# Redesigning a minibinder against a response regulator receiver protein

The target is a response regulator receiver protein from Sphingobacterium.

Target sequence: MKKIFLADDNDGILDMLRIVLEGEGFEVIVPEYPEDILNWPGELPNLIVLDVWMSGADGRNICKQLKSTQQTKGIPILLMSANNDIEQMAKEAGADECIAKPFEISDFLEKCAMLLA

Starting binder sequence: RERRTLTADVLEVSEEAPGIYRFEITVDVDGEPRPVIAWVYNGRLVLDFDDYSVSVDEIDPGVDPLDLEGRTITIEAEVR

Co-folded model of the target and the binder:
Amino acid sequence: MKKIFLADDNDGILDMLRIVLEGEGFEVIVPEYPEDILNWPGELPNLIVLDVWMSGADGRNICKQLKSTQQTKGIPILLMSANNDIEQMAKEAGADECIAKPFEISDFLEKCAMLLA
Amino acid sequence: RERRTLTADVLEVSEEAPGIYRFEITVDVDGEPRPVIAWVYNGRLVLDFDDYSVSVDEIDPGVDPLDLEGRTITIEAEVR
């Protein structure tokens, strides 16, 4: 079963995306803090999905750190954002893909499936 | 952390998965209509757009989400 780490400040978005991903057969990991992925105590996820703007955390900085660390640089990262040019932000952070909010659930699932293929 | 009451016109509703509904809406922000896609499940409407983060516990209790197509709803949003 593929594991997806999912972090977003909007509890409603989190809960909805978790239900959608679990319905597709994925295991979803929702951390207490987004930066917990930087020193994860268990089996690493197969995909990391991060919102850019989170209270107390910046998904871009987390992405940069993951991509600069040997143990995690190979894990695909999908960035989500409602603000400004997400494609430029994703490129600068080293993310593998991005999706702009508001998004279609089908588009979100397609990007996740592509990254896990 | 400011909460605002916004109005939205529901243009189209479809069920994309069991109990999960896709809403095409236009949200009125200070007189400026903003087209957005919102999701509804368990009576909660969820979306992020611009500076707003929206999660509403119950849109219209007892109403089938498909019956909201063509109607105007109110949502409570938090400003990030």

All structures and outcomes here are inferred from computer prediction, not measured.

## Step 1: W39L

The replacement W39L, in strand 3 of the binder, is predicted to be harmful. Leucine trades a broad aromatic ring for a smaller aliphatic group, but neither design can be placed reliably on the target, so contacts offer no explanation. The starting design remains the template, the best design so far, on which each step builds.

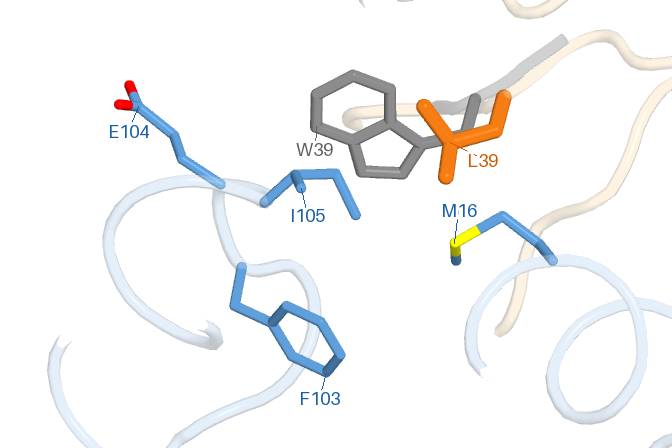
W39L near target Met16, Phe103 and Ile105, with the old side chain gray, the new one orange and target residues blue. Throughout, dashed lines are the polar contacts of just the one model drawn; some don't hold up in repeat predictions, and the text doesn't count them.

## Step 2: W39D and D50Q

Combining W39D with the loop replacement D50Q is predicted to do harm. Position 39 becomes small and acidic, while position 50 loses its charge. The binding arrangement is still uncertain, and neither change can be singled out.

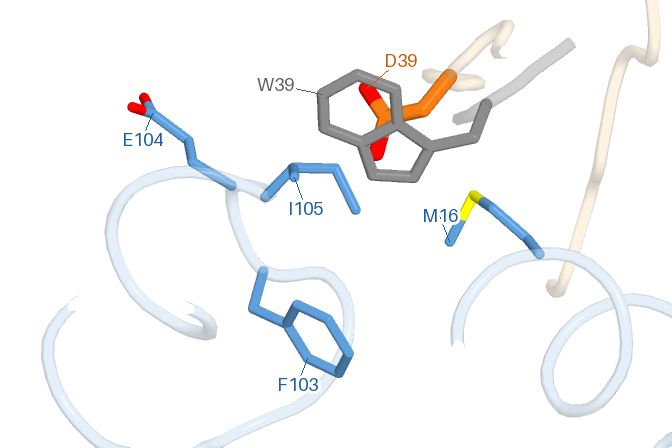
W39D beside target Met16, Phe103, Glu104 and Ile105.

## Step 3: V36A and R44F

For V36A in strand 3 with R44F in strand 4, the prediction is again one of harm. One shortens a hydrophobic side chain and the other exchanges a positive charge for a ring. With no dependable complex to inspect, the cause stays open.

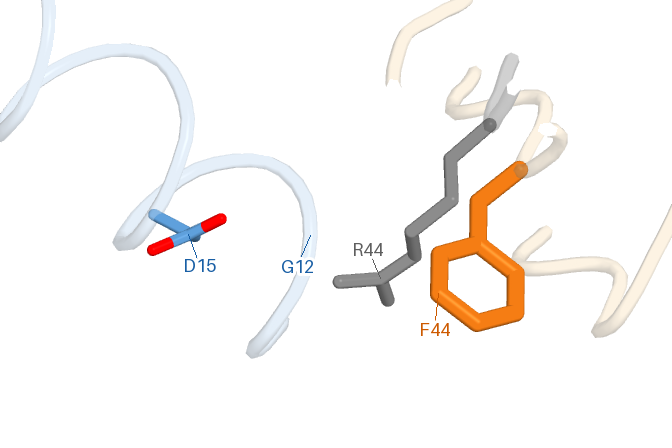
R44F near target Gly12 and Asp15.

## Step 4: V56G

The loop replacement V56G is predicted to be helpful and enters the template. The binder now settles into a definite position on the target, although Gly56 itself makes no consistent contact. Glycine allows backbone angles that valine resists, so it may let neighboring residues fit the target better.

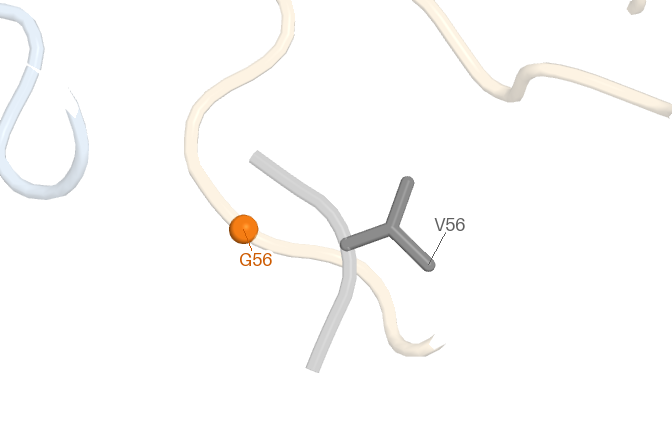
V56G, with no target residue close enough to be drawn.

## Step 5: L47Q

L47Q, in strand 4, is predicted to be very harmful. Leu47 only grazes target Asn10 and Ile13, yet with glutamine the binder has no reliable placement. Such light contacts hardly explain so large an effect; the long polar side chain may disturb the binder's own structure.

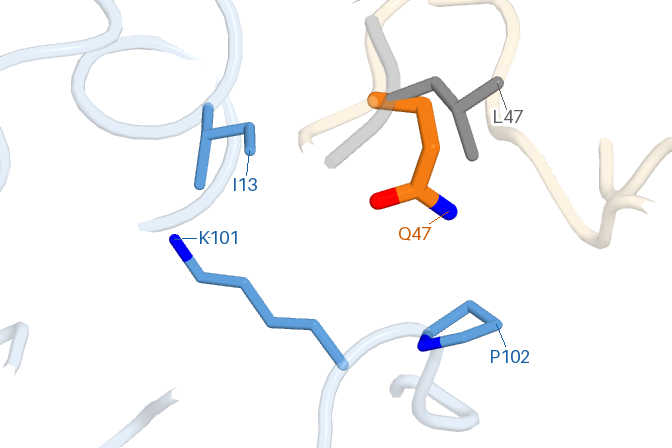
L47Q near target Ile13, Lys101 and Pro102.

## Step 6: D48N

Great harm is predicted for D48N, also in strand 4. Asp48 forms a salt bridge with target Lys101 and a hydrogen bond with target Asn10, and lies against both and against target Ile13. With asparagine, the complex becomes uncertain.

Asparagine keeps nearly the same shape but lacks the charge. This suggests that attraction to the lysine outweighs any repulsion from the target's nearby Asp8 and Asp51.

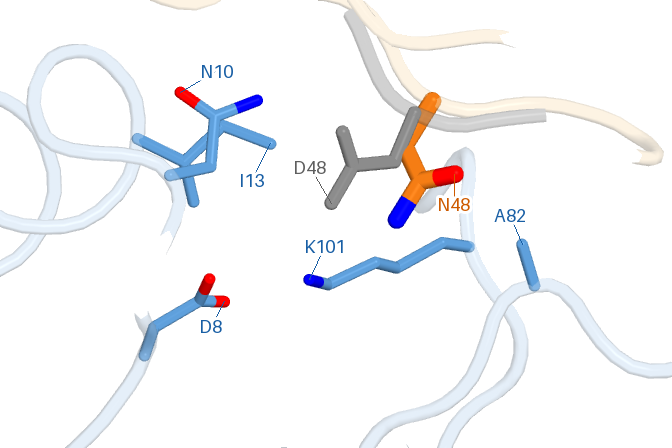
D48N laid onto the template's pose, among target Asp8, Asn10, Ile13 and Lys101.

## Step 7: V36H and R80W

Together, V36H in strand 3 and R80W at the C-terminus are predicted to be harmful. Val36 has no regular target partner, whereas Arg80 forms salt bridges with target Asp9 and Asp51 and a hydrogen bond to the backbone of target Trp53. The variant cannot be positioned with confidence. Losing a positive charge beside those acids is a plausible cause, though His36 may contribute.

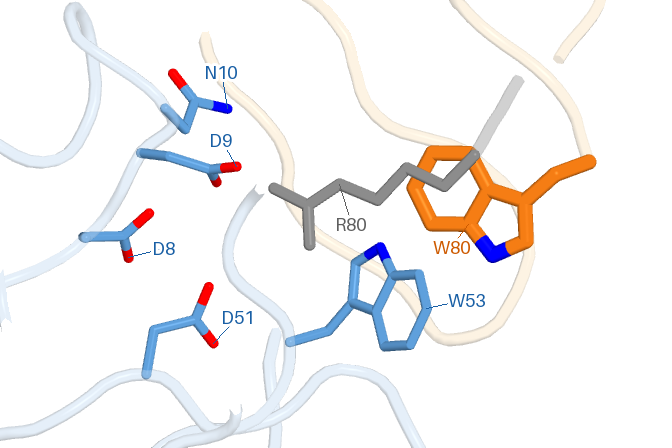
R80W laid onto the template's pose, near target Asp9, Asp51 and Trp53.

## Step 8: I20W and R80N

Pairing I20W in strand 2 with R80N is predicted to be strongly harmful. Ile20 rests against target Met16 in the template, but the variant has no well-defined interface. Tryptophan may be too bulky here, and asparagine cannot supply the salt bridges of Arg80. The two effects cannot be separated.

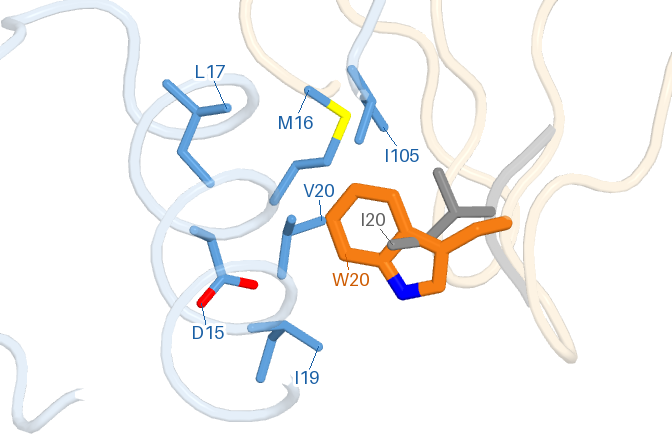
I20W laid onto the template's pose, near target Met16, Ile19, Val20 and Ile105.

## Step 9: Y41L and D57S

Y41L in strand 3 and D57S in a loop are jointly predicted to help, and both are carried forward. Leu41 keeps the tyrosine's packing against Asp15, Met16 and Ile19 of a target helix, while giving up its hydrogen bond to Asp15. A compact hydrophobic group therefore seems sufficient here.

Position 57 makes no lasting contact in either design, but removing its negative charge could suit this acidic target. Elsewhere, the backbone of binder Leu47 gains a hydrogen bond to target Asn10, and binder Arg80 loses its salt bridge to target Asp51.

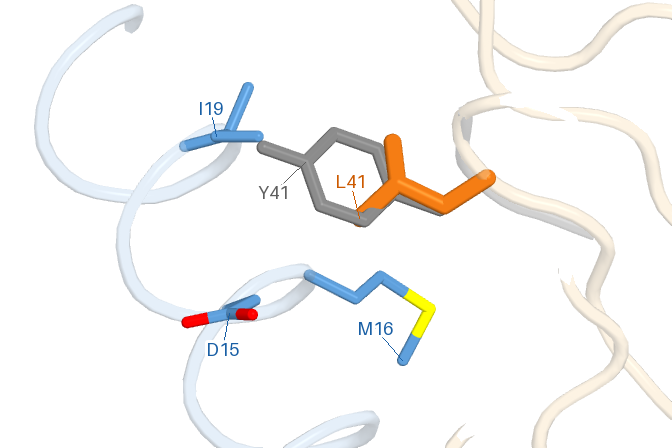
Y41L beside target Asp15, Met16 and Ile19.

## Step 10: D48Q and S55Y

D48Q with the loop replacement S55Y is predicted to be highly harmful. Gln48 still touches and hydrogen-bonds to target Lys101, but loses the salt bridge and the contacts with target Asn10 and Ile13. Tyr55 lies against target Asp11 and Gly12 and hydrogen-bonds to target Asp15, in place of the serine's backbone hydrogen bond with Gly12.

The backbones of binder Leu47 and Val54 also let go of target Asn10. The tyrosine's new contacts apparently cannot compensate for the disrupted polar network.

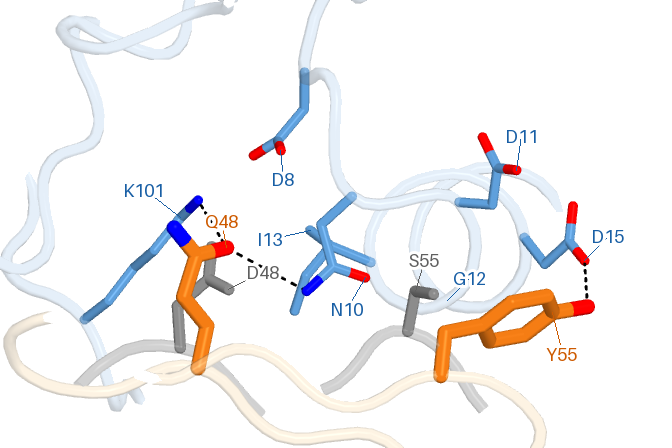
D48Q and S55Y with target Asn10, Asp11, Gly12, Asp15 and Lys101.

## Step 11: W39F and V46I

W39F and V46I, in strands 3 and 4, are predicted to be helpful, and both join the template. Phe39 keeps the tryptophan's contacts with target Met16 and Ile105 but no longer reaches target Phe103. Ile46, like valine, lies against target Gly12 and Ile13. Since no new partners appear, the gain may reflect a closer hydrophobic fit at either position.

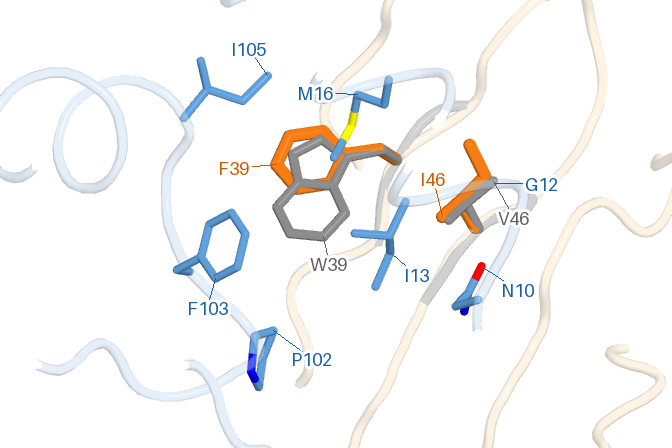
W39F and V46I among target Gly12, Ile13, Met16, Phe103 and Ile105.

## Step 12: I20M and F49Y

I20M, combined with F49Y in strand 4, is predicted to do great harm. In the template, Ile20 meets target Met16 and Ile19, while Phe49 brushes target Ala82 and Pro102. The variant has no trustworthy binding arrangement. Either the flexibility of methionine or the added hydroxyl of tyrosine could be responsible.

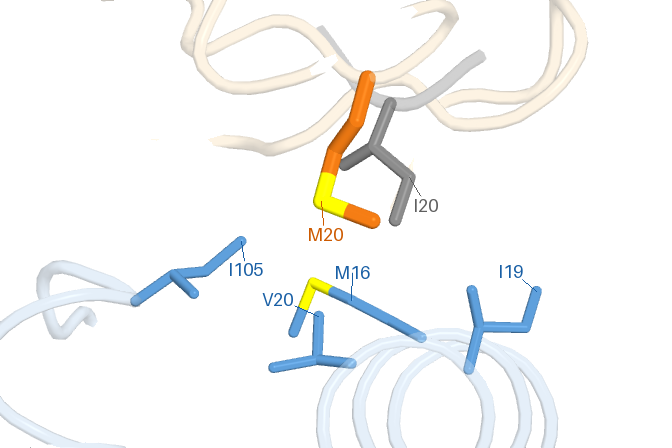
I20M near target Met16, Ile19, Val20 and Ile105.

## Step 13: L41V and D50E

The predicted effect of L41V with D50E is harmful. Leu41 reaches target Asp15 and Ile19, whereas the shorter valine meets only target Met16. Position 50 just skims target Ala82 with either acid. Binder Asp48 and Ser53 also lose their hydrogen bonds to target Asn10, which suggests a shift across the interface.

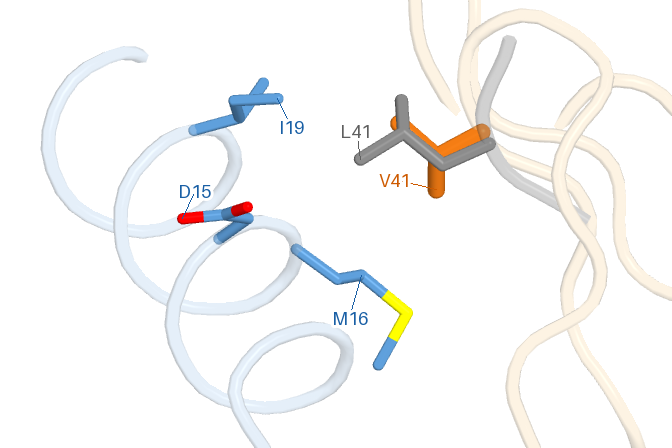
L41V beside target Asp15, Met16 and Ile19.

## Step 14: R80Y

R80Y alone is predicted to be harmful. In this template Arg80 leans on target Trp53, and tyrosine finds no stable partner. Binder Arg44 gains a salt bridge with target Asp15, but binder Ser55 loses its backbone hydrogen bond with target Gly12. Arginine's reach and charge probably suit the acidic surroundings of that tryptophan better.

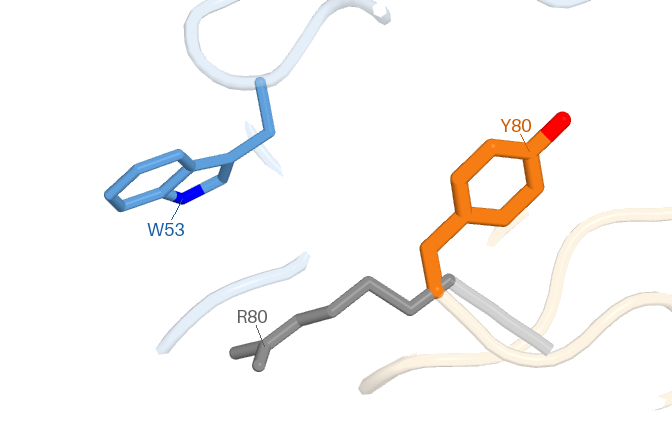
R80Y near target Trp53.

## Step 15: F49Y and S55Y

F49Y and S55Y together are predicted to be very harmful. Tyr49 presses more firmly on target Pro102 than phenylalanine does, but Tyr55 gives up the serine's contact with target Asn10 and its backbone hydrogen bond with target Gly12. Binder Asp48 and Ser53 lose their hydrogen bonds to Asn10, and binder Ile37 leaves target Glu104.

Each tyrosine has now appeared in two large setbacks, though never alone. One reading is that a bulky residue at position 55 pushes its loop away from the target.

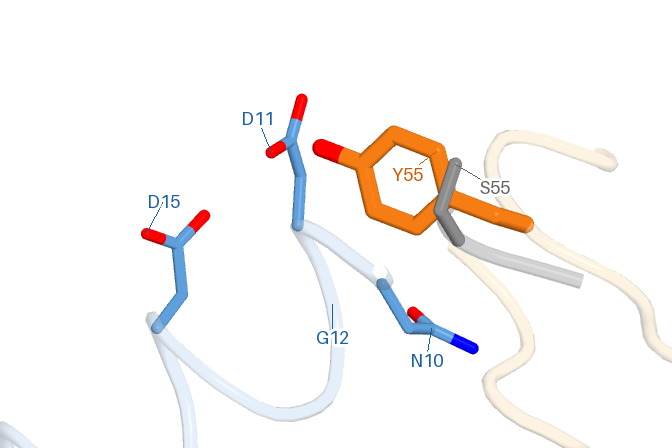
S55Y near target Asn10, Asp11, Gly12 and Asp15.

## Step 16: E16V, F23V, L47T and E69V

The combination of E16V (strand 1), F23V (strand 2), L47T (strand 4) and E69V (a loop) is predicted to help, and all four enter the template. Binder Glu16 sits near the similarly charged target Glu104; valine removes that likely repulsion and lightly touches target Ile105. Thr47 only brushes target Asn10 and Pro102, without the leucine's backbone hydrogen bond to Asn10, although threonine generally suits strands. Positions 23 and 69 have no persistent target contact before or after.

Binder Leu41 regains contact with target Met16, and binder Arg44 forms a salt bridge with target Asp15. Binder Ser55 exchanges its contacts with target Asn10 and Gly12 for a hydrogen bond to target Asp11. Charge relief is a reasonable explanation, but no single replacement can take the credit.

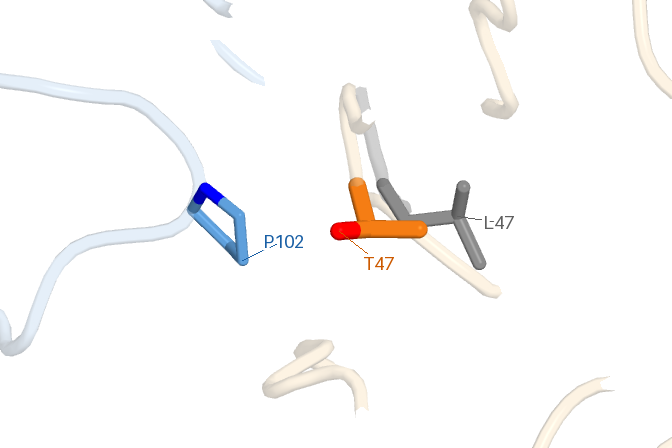
L47T near target Pro102.

## Step 17: P33R and D48L

Severe harm is predicted when P33R in strand 3 accompanies D48L. Pro33 has no regular contact with the target, while Asp48 holds target Asn10 and Lys101, and the variant's placement becomes unreliable. Leucine's side chain can form neither the hydrogen bond nor the salt bridge. This fits the other results at position 48, although Arg33 may add to the damage.

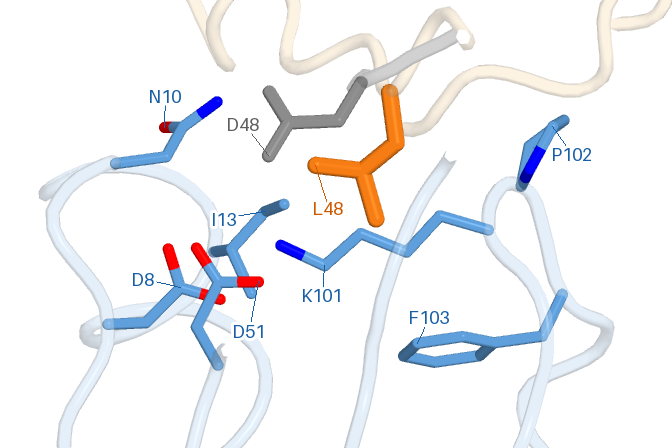
D48L laid onto the template's pose, among target Asp8, Asn10, Ile13, Asp51 and Lys101.

## Step 18: R44S and D51E

R44S with the loop replacement D51E is predicted to be harmless but of no clear benefit, so the template is unchanged. Ser44 loses the arginine's salt bridge with target Asp15, and binder position 51 has no steady partner in either form. Binder Ser55 moves its hydrogen bonding from target Asp11 to target Asn10 and the backbone of target Gly12. The salt bridge seems dispensable, or else these new bonds offset its loss.

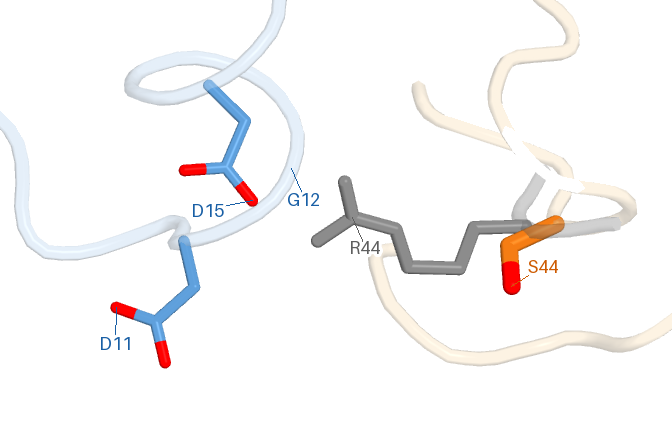
R44S near target Asp11, Gly12 and Asp15.

## Step 19: I37M and I46V

I37M in strand 3, with the reversion I46V, is predicted to be harmful. Met37 adds target Phe103 to the isoleucine's contacts with target Pro102 and Glu104, and Val46 still meets target Gly12 and Ile13. Binder Ser55 recovers its backbone hydrogen bond with Gly12. However, binder Ile20 and Leu41 both leave target Ile19, and Leu41 also leaves target Asp15. The packing lost along the target helix may outweigh the gains.

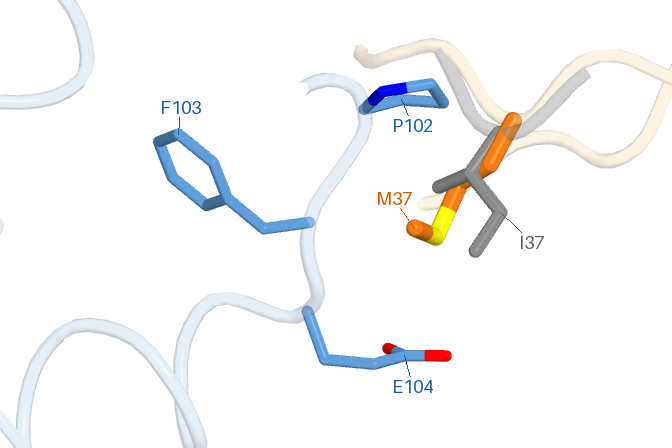
I37M beside target Pro102, Phe103 and Glu104.

## The final design

The best design is the template from step 16, carrying E16V, F23V, W39F, Y41L, V46I, L47T, V56G, D57S and E69V. It is predicted to be far better than the start, and its interface is modelled with confidence.

Final binder sequence: RERRTLTADVLEVSEVAPGIYRVEITVDVDGEPRPVIAFVLNGRLITDFDDYSVSGSEIDPGVDPLDLVGRTITIEAEVR

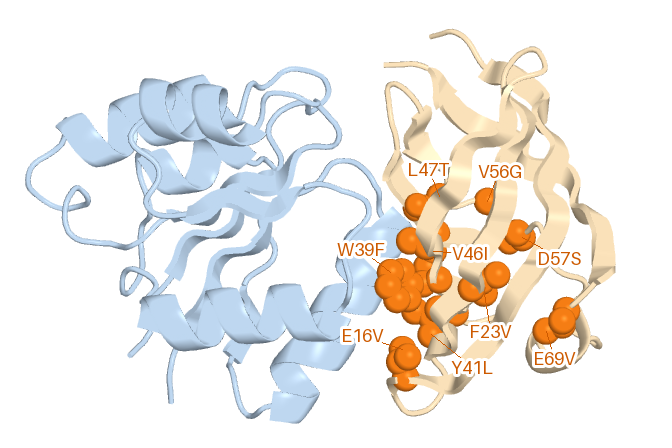
The whole final complex, with the target pale blue, the binder pale orange and side chains that differ from the start as orange spheres.

## What this target wants from a binder

The predictions most clearly favor aspartate at binder position 48, paired with target Lys101 and hydrogen-bonded to target Asn10. Every variant with a neutral residue there fares far worse. Binder Ser53 and the backbone of Val54 also bond to Asn10, while Ser55 bonds to target Asp11. This region appears to prefer small residues, with glycine favored over valine at position 56.

Around that polar center, the favored side chains are hydrophobic. Binder Ile20, Leu41 and Ile46 cover the target helix from Gly12 to Ile19, binder Phe39 spans target Met16 and Ile105, and binder Ile37 lies on target Pro102 and Glu104. Fit seems to matter, since even conservative replacements at these positions appear in harmful pairs.

Binder arginines meet the target's acids: Arg80 pairs with target Asp51 beside Trp53, Arg22 with target Glu104, and Arg44 with target Asp15. Arg80 is favored over every alternative tried, Arg22 is untested, and Arg44 appears replaceable.

The predictions argue against leucine at binder position 39, glutamine at 47 and tyrosine at 80. More tentatively, because the evidence comes from combined replacements, they disfavor an acid at 16 or 39, tryptophan or methionine at 20, and tyrosine at 49 or 55.